Q: The target is bacterial signal peptidase I: MFPTFKSGQHVLVSRAYWLVGPIKDNDVVVLTDTGPTGYIIKRVMWSAGETVNWKWAPENYDIRKGPFVVPPGCVYVLGDNRPESEDSRKFGPRKVEEILGKVLVR

The starting nanobody, with both chains numbered sequentially, is: QVQLQESGGGLVQAGGSLRLSCAASGRITSDFLIGWFRQAPGKEREFVAAVILSDGRTYNADSVKGRFTISRDNAKNTVSLQMNSLKPEDTAVYYCAAEDLSKLRPDPFEYWGQGTQVTVSS

Modelled complex:
């Protein structure tokens, strides 16, 4: 049911977290990125201190170290189109300072 | 650029009502969040209420919840604040402010009006 954001789709973004609410699990965020657009849009699945579900852990993570826990000051993000998304499974958790704002979904 | 013009301020007795209006002009779109802040003498500016023009979602400070109602008229690019059950502590300069939600690098409440005085006498 949750809609996937299409290329070129118009989105509403705010970083007034005191007003629109703090970033929390299931929020969609805009992150800085080095690609051509300079930005990517991903969903926060786990926040700092939470254990990432083993199915979605970073590639090459050694499970013998125990469950993967999101580091302080970071979020773990996935794209809604899981098979085609390059997200925290590839590039790991992202620091909250890299979040430009959260998408205001209706 | 966006210009904001407040109107409707004035003197009213406690328990009374006032309606503030904010006319937006310039490069305004429906992707704006427009609302109201207020500042009493010697106090910090505080948020009052805001509305997203495109979908009508509203935000209200706890101090005014139930008494103030924000509304929009997209045809006129105006936002109004209906202020009921006014109290002396509502006395302040009320500022219209706006944020462009279409920016991927948002700047919260970048645009401001000049303010309109509301005085509530006991």
């Amino acid at each position: 049911m949750f809609p996937t954001f299409k290329s070129g789709q118009h989105v509403l973004v705010s970083r007034a977290y005191w007003l629109v609410g703090p970033i929390k699990d299931n929020d969609v965020v805009v992150l800085t990125d080095t690609g051509p657009t300079g930005y990517i849009i991903k969903r926060v699945m786990w926040s700092a201190g939470e254990t990432v579900n083993w199915k979605w852990a970073p590639e090459n993570y050694d499970i013998r170290k125990g469950p993967f826990v999101v580091p302080p000051g970071c979020v773990y993000v996935l794209g809604d189109n899981r098979p085609e998304s390059e997200d925290s499974r590839k590039f790991g958790p992202r620091k909250v300072e890299e979040i430009l704002g959260k998408v205001l979904v209706r | 650029q966006v210009q904001l013009q407040e109107s409707g301020g004035g003197l009213v007795q406690a328990g009374g009502s006032l309606r503030l209006s904010c006319a937006a002009s310039g490069r305004i779109t429906s992707d704006f969040l427009i609302g109201w802040f207020r500042q009493a003498p010697g106090k910090e500016r505080e948020f009052v209420a805001a509305v997203i023009l495109s979908d009508g979602r509203t935000y209200n400070a706890d101090s005014v919840k139930g008494r103030f109602t924000i509304s929009r008229d997209n045809a006129k690019n105006t936002v109004s604040l209906q202020m009921n059950s006014l109290k002396p502590e509502d006395t302040a300069v009320y500022y219209c402010a706006a944020e462009d939600l279409s920016k991927l690098r948002p700047d919260p409440f970048e645009y401001w009006g000049q303010g309109t005085q509301v005085t509530v006498s006991s």

Every structure and binding verdict here comes from computation rather than experiment.

The first variant changes binder Asp55 to Glu, Tyr59 to Gln, Arg105 to Trp and Phe109 to Ile. Should it go into affinity maturation?

A: Tyr59 lies against target Leu19 and Val20, and Phe109 against Trp18 and Leu19; the others contribute little contact. No, predicted binding falls sharply, leaving no reliable pose. Stripping two aromatic rings from that hydrophobic helix may be responsible.

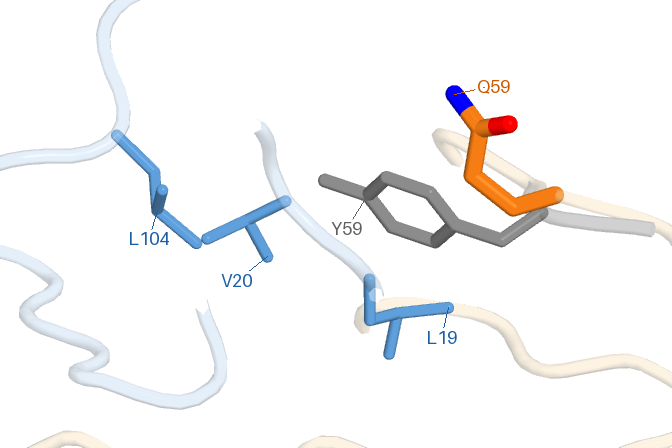
Tyr59 to Gln overlaid on the baseline pose near target Leu19 and Val20, with the old side chain gray, the new orange and the target blue. These views use one predicted model apiece and draw its polar contacts as dashes; the text goes by what most predictions agree on, which may be fewer bonds.

Q: Would binding be better or worse after Gly56 to Asp, Tyr59 to Leu, Ser102 to His and Pro108 to Val?

A: Besides Tyr59, the substantial contact is Pro108, resting on target Arg15 and Ala16. Much worse, apparently: the model cannot place the binder confidently, and no single substitution can be blamed.

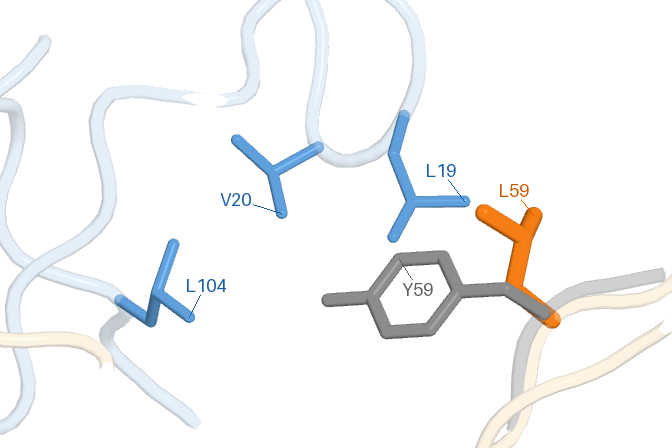
Tyr59 to Leu overlaid on the baseline pose near target Leu19 and Val20.

Q: Does Gly56 to Thr alone compromise binding?

A: This CDR2 glycine has no consistent target contact. Yes, predicted binding drops and the pose becomes uncertain. Contacts don't explain it; perhaps the loop needs glycine's backbone freedom.

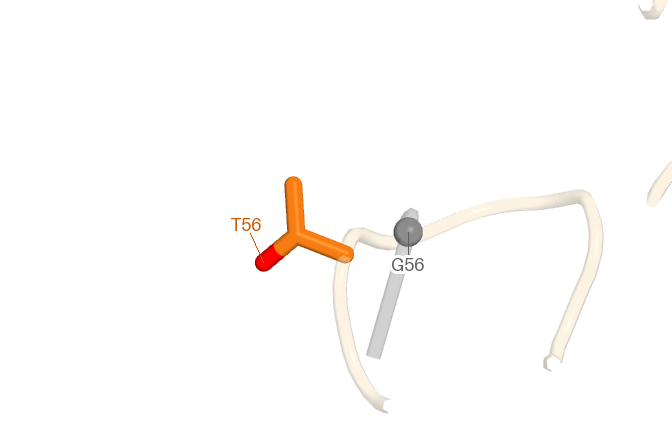
Gly56 to Thr, with no target residue close enough to draw.

Q: Give me a call on Arg57 to Tyr: keep, cut or indifferent?

A: Arg57, in CDR2, hydrogen-bonds to the backbone of target Val105. Keep; predicted binding improves, making this the baseline. Tyrosine forms no steady contact here, but removing a positive charge near target Arg106 might help.

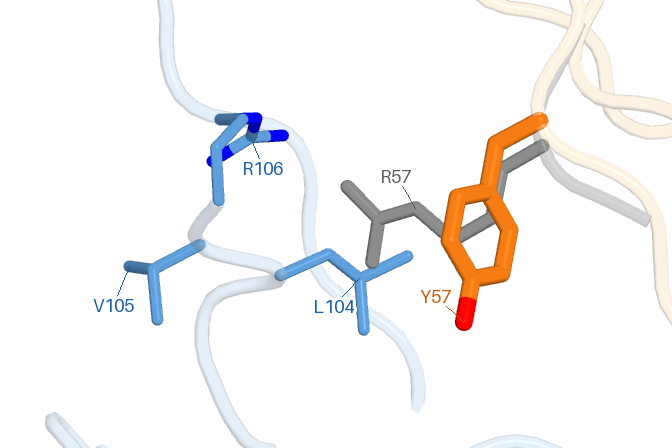
Arg57 to Tyr beside target Leu104, Val105 and Arg106.

Q: Is binding preserved, improved or reduced following binder Leu104 to Phe?

A: This CDR3 leucine sits among target Pro3, Phe5, Val13, Val30 and Leu100, with a backbone bond to Pro3. Preserved, by prediction, so leucine stays. Phenylalanine gives up Pro3 and Phe5 but reaches Tyr39, plausibly an even hydrophobic trade.

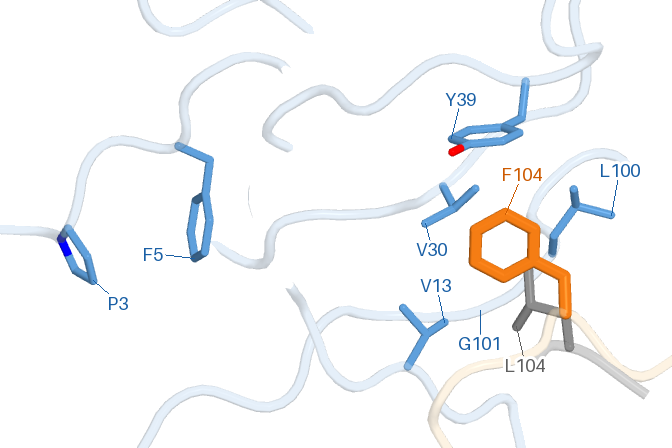
Leu104 to Phe among target Val13, Val30, Tyr39 and Leu100.

Q: Should Asp31 to Phe, Leu104 to Pro, Arg105 to Ile and Phe109 to Tyr advance together?

A: Asp31, in CDR1, hydrogen-bonds to target His10 and touches Leu12, while Arg105 grazes Phe2 and Arg15; the other two occupy hydrophobic sites. No, modelled binding is far weaker, with no dependable pose. Disturbing three anchors at once may be too much.

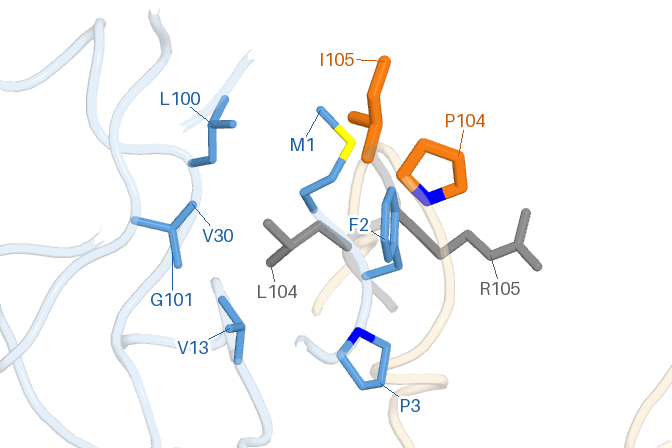
Leu104 to Pro and Arg105 to Ile near target Phe2, Val13 and Val30.

Q: Better or worse with Ser102 to Thr and Pro106 to Arg?

A: In CDR3, Ser102 pairs backbones with target Phe5, and Pro106 touches Phe2. Better, the prediction says, and both enter the baseline. Thr102 meets target His10, and the new arginine's backbone bonds to Arg15. Binder Asp107 gains a salt bridge to Arg15, while binder Arg105 reaches Gly38 and Leu100. The loop seems to settle differently, though neither substitution earns sole credit.

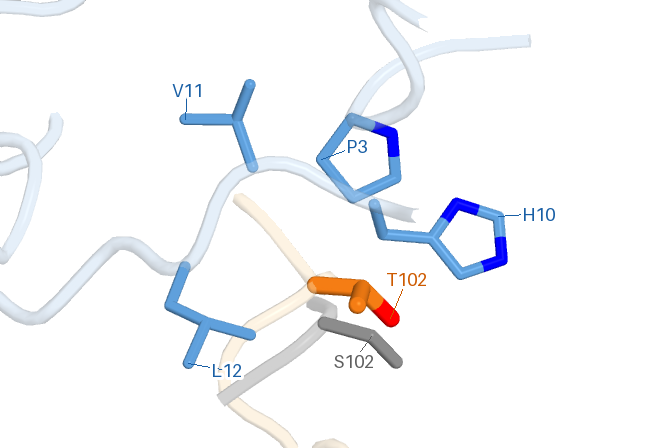
Ser102 to Thr near target His10, Val11 and Leu12.

Q: Do Ile52 to Leu, Tyr57 to Lys, Leu104 to Tyr and Arg106 to Pro compromise binding?

A: Ile52 is peripheral, Tyr57 now leans on target Arg106, binder Leu104 fills its hydrophobic site, and binder Arg106 holds Arg15. Yes, severely in the model, which finds no convincing pose. A buried hydroxyl at 104 or a restored charge at 57 could contribute.

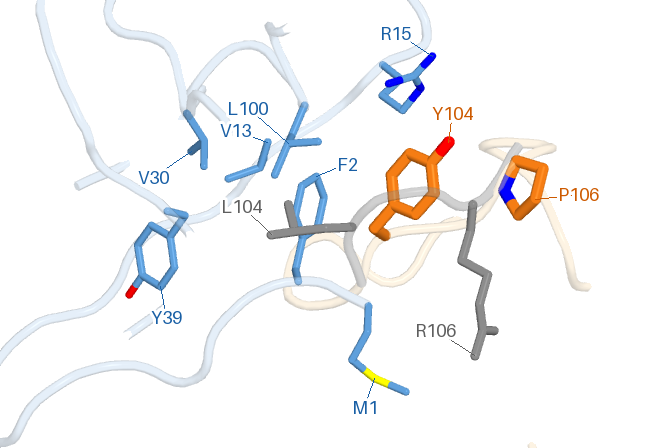
Leu104 to Tyr and Arg106 to Pro near target Val13, Arg15 and Tyr39.

Q: Keep or cut Asp31 to Asn, Leu101 to Tyr, Arg105 to Val and Arg106 to Trp?

A: Leu101, in CDR3, nestles against target Leu12 and Leu104 and pairs backbones with Val13. Asp31 touches His10 and Leu12, and the arginines bond to Gly38 and Arg15. Cut; predicted binding worsens greatly and the pose is unresolved. Bulky rings may crowd the loop.

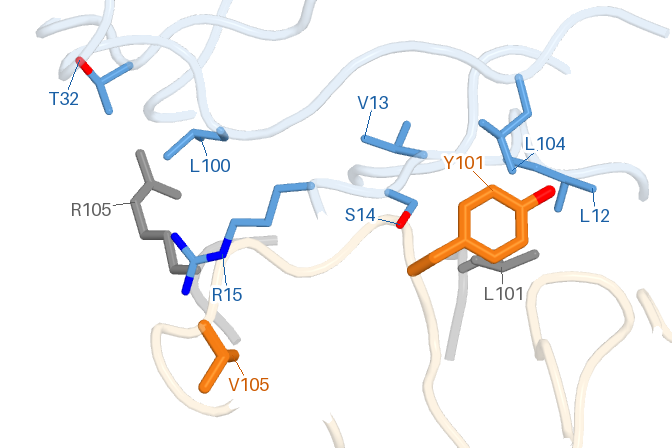
Leu101 to Tyr and Arg105 to Val overlaid on the baseline pose near target Leu12, Val13 and Leu100.

Q: How does binding fare following Asp55 to Glu, Tyr57 to Gln, Tyr59 to Met and Leu101 to Trp?

A: Asp55 brushes target Arg106, Tyr57 rests on it, and Tyr59 now hydrogen-bonds to it; Leu101 holds the neighbouring Leu12 patch. Expected binding is greatly reduced, without a trustworthy pose. Losing both tyrosines and enlarging 101 are each plausible causes.

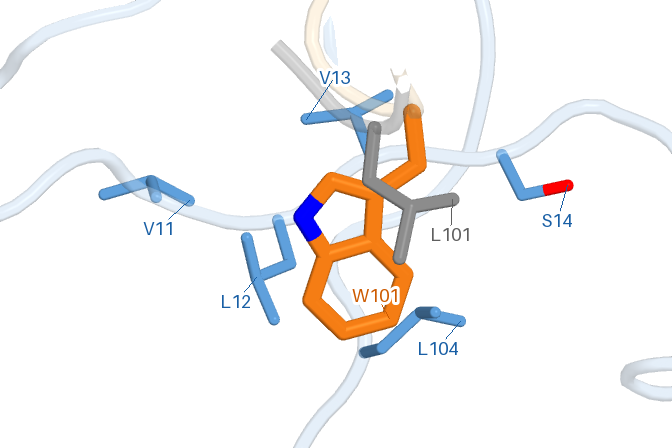
Leu101 to Trp overlaid on the baseline pose near target Leu12, Val13 and Leu104.

Q: Should Tyr59 to Arg go forward?

A: This CDR2 tyrosine covers target Leu19 and Val20 while bonding to Arg106. No, it alone seems to undermine binding badly, and placement becomes uncertain. Arginine probably suits neither the greasy helix nor the nearby positive charge.

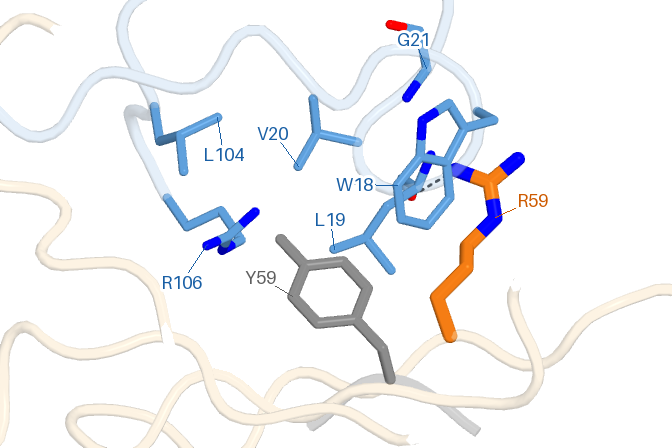
Tyr59 to Arg near target Leu19, Val20 and Arg106.

Q: Better or worse after Asp55 to Tyr and Leu101 to Val?

A: Asp55 only skims target Arg106, whereas Leu101 contacts Leu12, Val13 and Leu104. Far worse, apparently, with no settled pose. Valine may be too short, although every replacement of Leu101 so far comes with other changes.

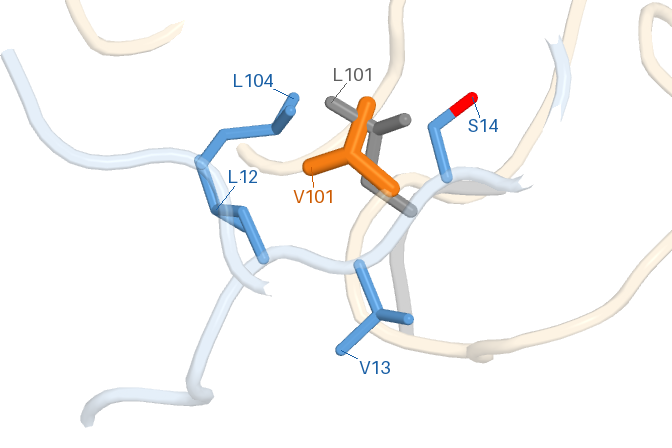
Leu101 to Val overlaid on the baseline pose near target Leu12 and Leu104.

Q: Does reverting Tyr57 to Arg and Arg106 to Pro compromise binding?

A: These touch target Arg106 and Arg15, respectively. Yes, the predicted loss is large. Arg57 regains target Val105 and CDR3 returns to target Phe2 through Phe5, while binder Asp31, Leu104 and Arg105 lose His10, Tyr39 and Gly38, respectively. Thr102 alone evidently cannot hold the newer arrangement.

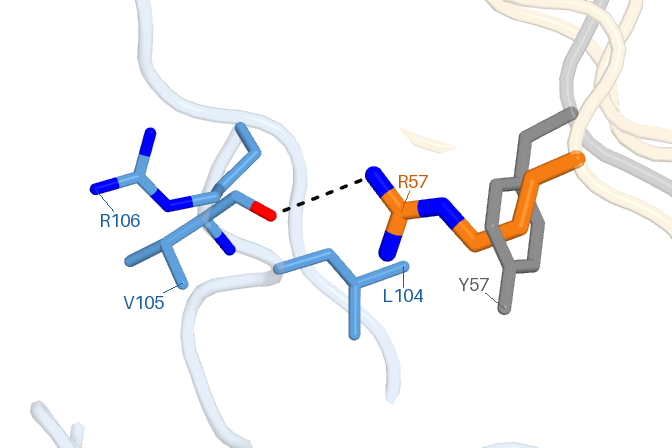
Tyr57 to Arg beside target Val105 and Arg106.

Q: What is the call on Tyr59 to Leu by itself?

A: The tyrosine supplies both helix packing and the bond to target Arg106. Cut; computed binding falls steeply, with no credible pose. Hydrophobicity seems insufficient without the ring's reach or its hydroxyl.

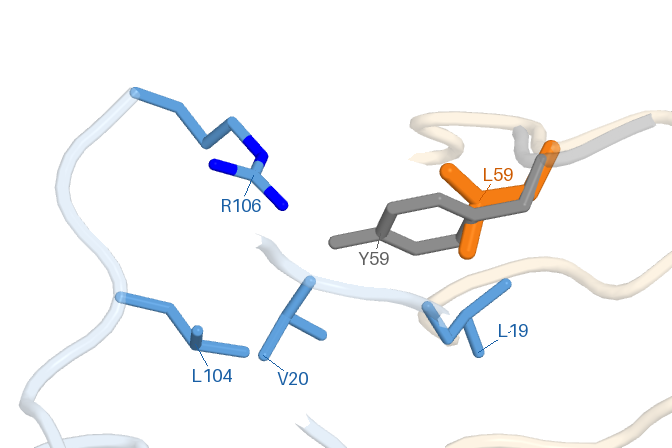
Tyr59 to Leu near target Leu19, Val20 and Arg106.

Q: Is binding preserved, improved or reduced following Phe109 to Leu?

A: Phe109, in CDR3, presses against target Trp18 and Leu19. Strongly reduced, by prediction, and the pose is doubtful. A smaller aliphatic side chain probably cannot replace the ring's fit against tryptophan.

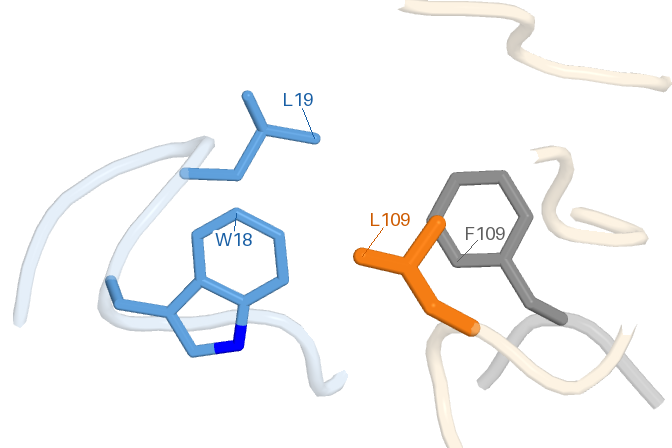
Phe109 to Leu beside target Trp18 and Leu19.

Q: Should Asp55 to Asn, Leu104 to Phe, Arg105 to Gly and Asp107 to Glu enter maturation?

A: Asp55 is marginal, binder Leu104 contacts target Val13, Val30, Tyr39 and Leu100, Arg105 bonds to Gly38, and Asp107 pairs with Arg15. Yes, they seem to boost binding and become the baseline. Phe104 adds target Val11, and Gly105's backbone bonds to Arg15 and Leu100. Asn55 stays marginal, and Glu107 loses the salt bridge. Glycine may let the loop sit closer, but credit is shared, and Phe104 alone is neutral in the earlier setting.

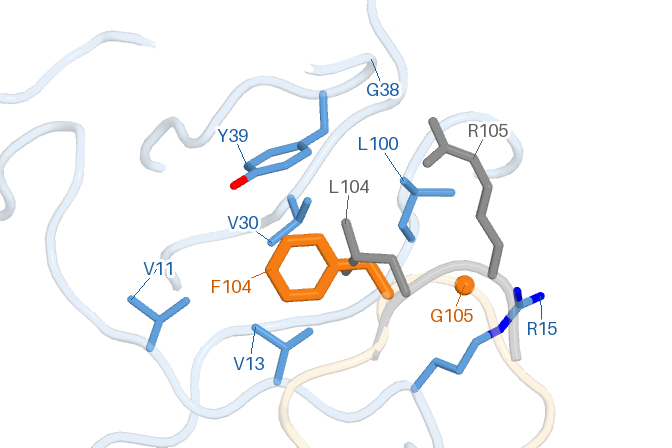
Leu104 to Phe and Arg105 to Gly near target Val11, Arg15 and Leu100.

Q: Better or worse with Ser54 to Tyr, Glu99 to Thr, Thr102 to Met and Phe109 to Lys?

A: Ser54 and Thr102 touch only lightly, Glu99 hydrogen-bonds to target Ser14, and Phe109 covers the helix. Much worse, the model suggests, with no clear pose. Shortening Glu99 and putting a charge against Trp18 are likely contributors.

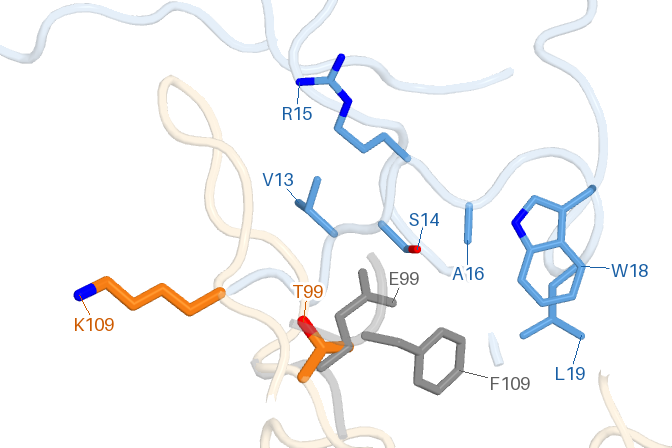
Glu99 to Thr and Phe109 to Lys overlaid on the baseline pose near target Ser14, Trp18 and Leu19.

Q: Which design comes out best, and what does this target want?

A: The best carries Asn55, Tyr57, Thr102, Phe104, Gly105, Arg106 and Glu107. It has a confidently modelled interface and far better predicted binding than the start: QVQLQESGGGLVQAGGSLRLSCAASGRITSDFLIGWFRQAPGKEREFVAAVILSNGYTYNADSVKGRFTISRDNAKNTVSLQMNSLKPEDTAVYYCAAEDLTKFGREPFEYWGQGTQVTVSS

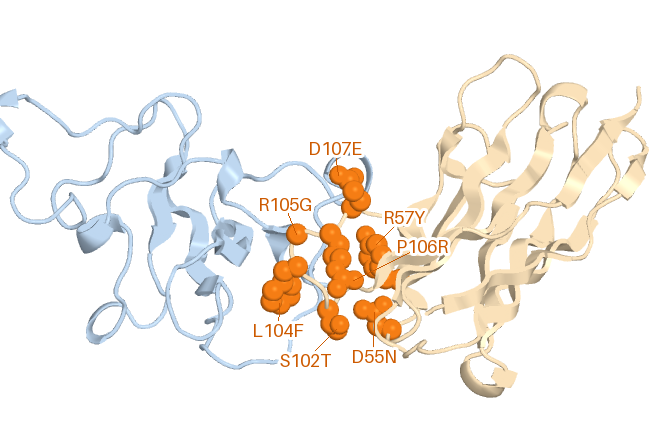
The final complex, with target pale blue, binder pale orange and changed side chains as orange spheres.

The predictions favor aromatic cover for the target's Trp18 to Val20 helix, from binder Tyr59, Phe109 and framework Phe37 and Phe47. They favor tyrosine over arginine at binder 57, beside target Arg106. In CDR3, they favor leucine or phenylalanine at 104 against target Val13, Val30, Tyr39 and Leu100, and a backbone able to bond to Arg15 and Leu100, as Gly105 does.

Binder Leu101 and Pro108 add packing, while Asp31 and Glu99 hydrogen-bond to target His10 and Ser14, though none is tested alone. The clearest things to avoid are leucine or arginine at binder 59, leucine at 109, threonine at 56, and restoring Arg57 and Pro106 together.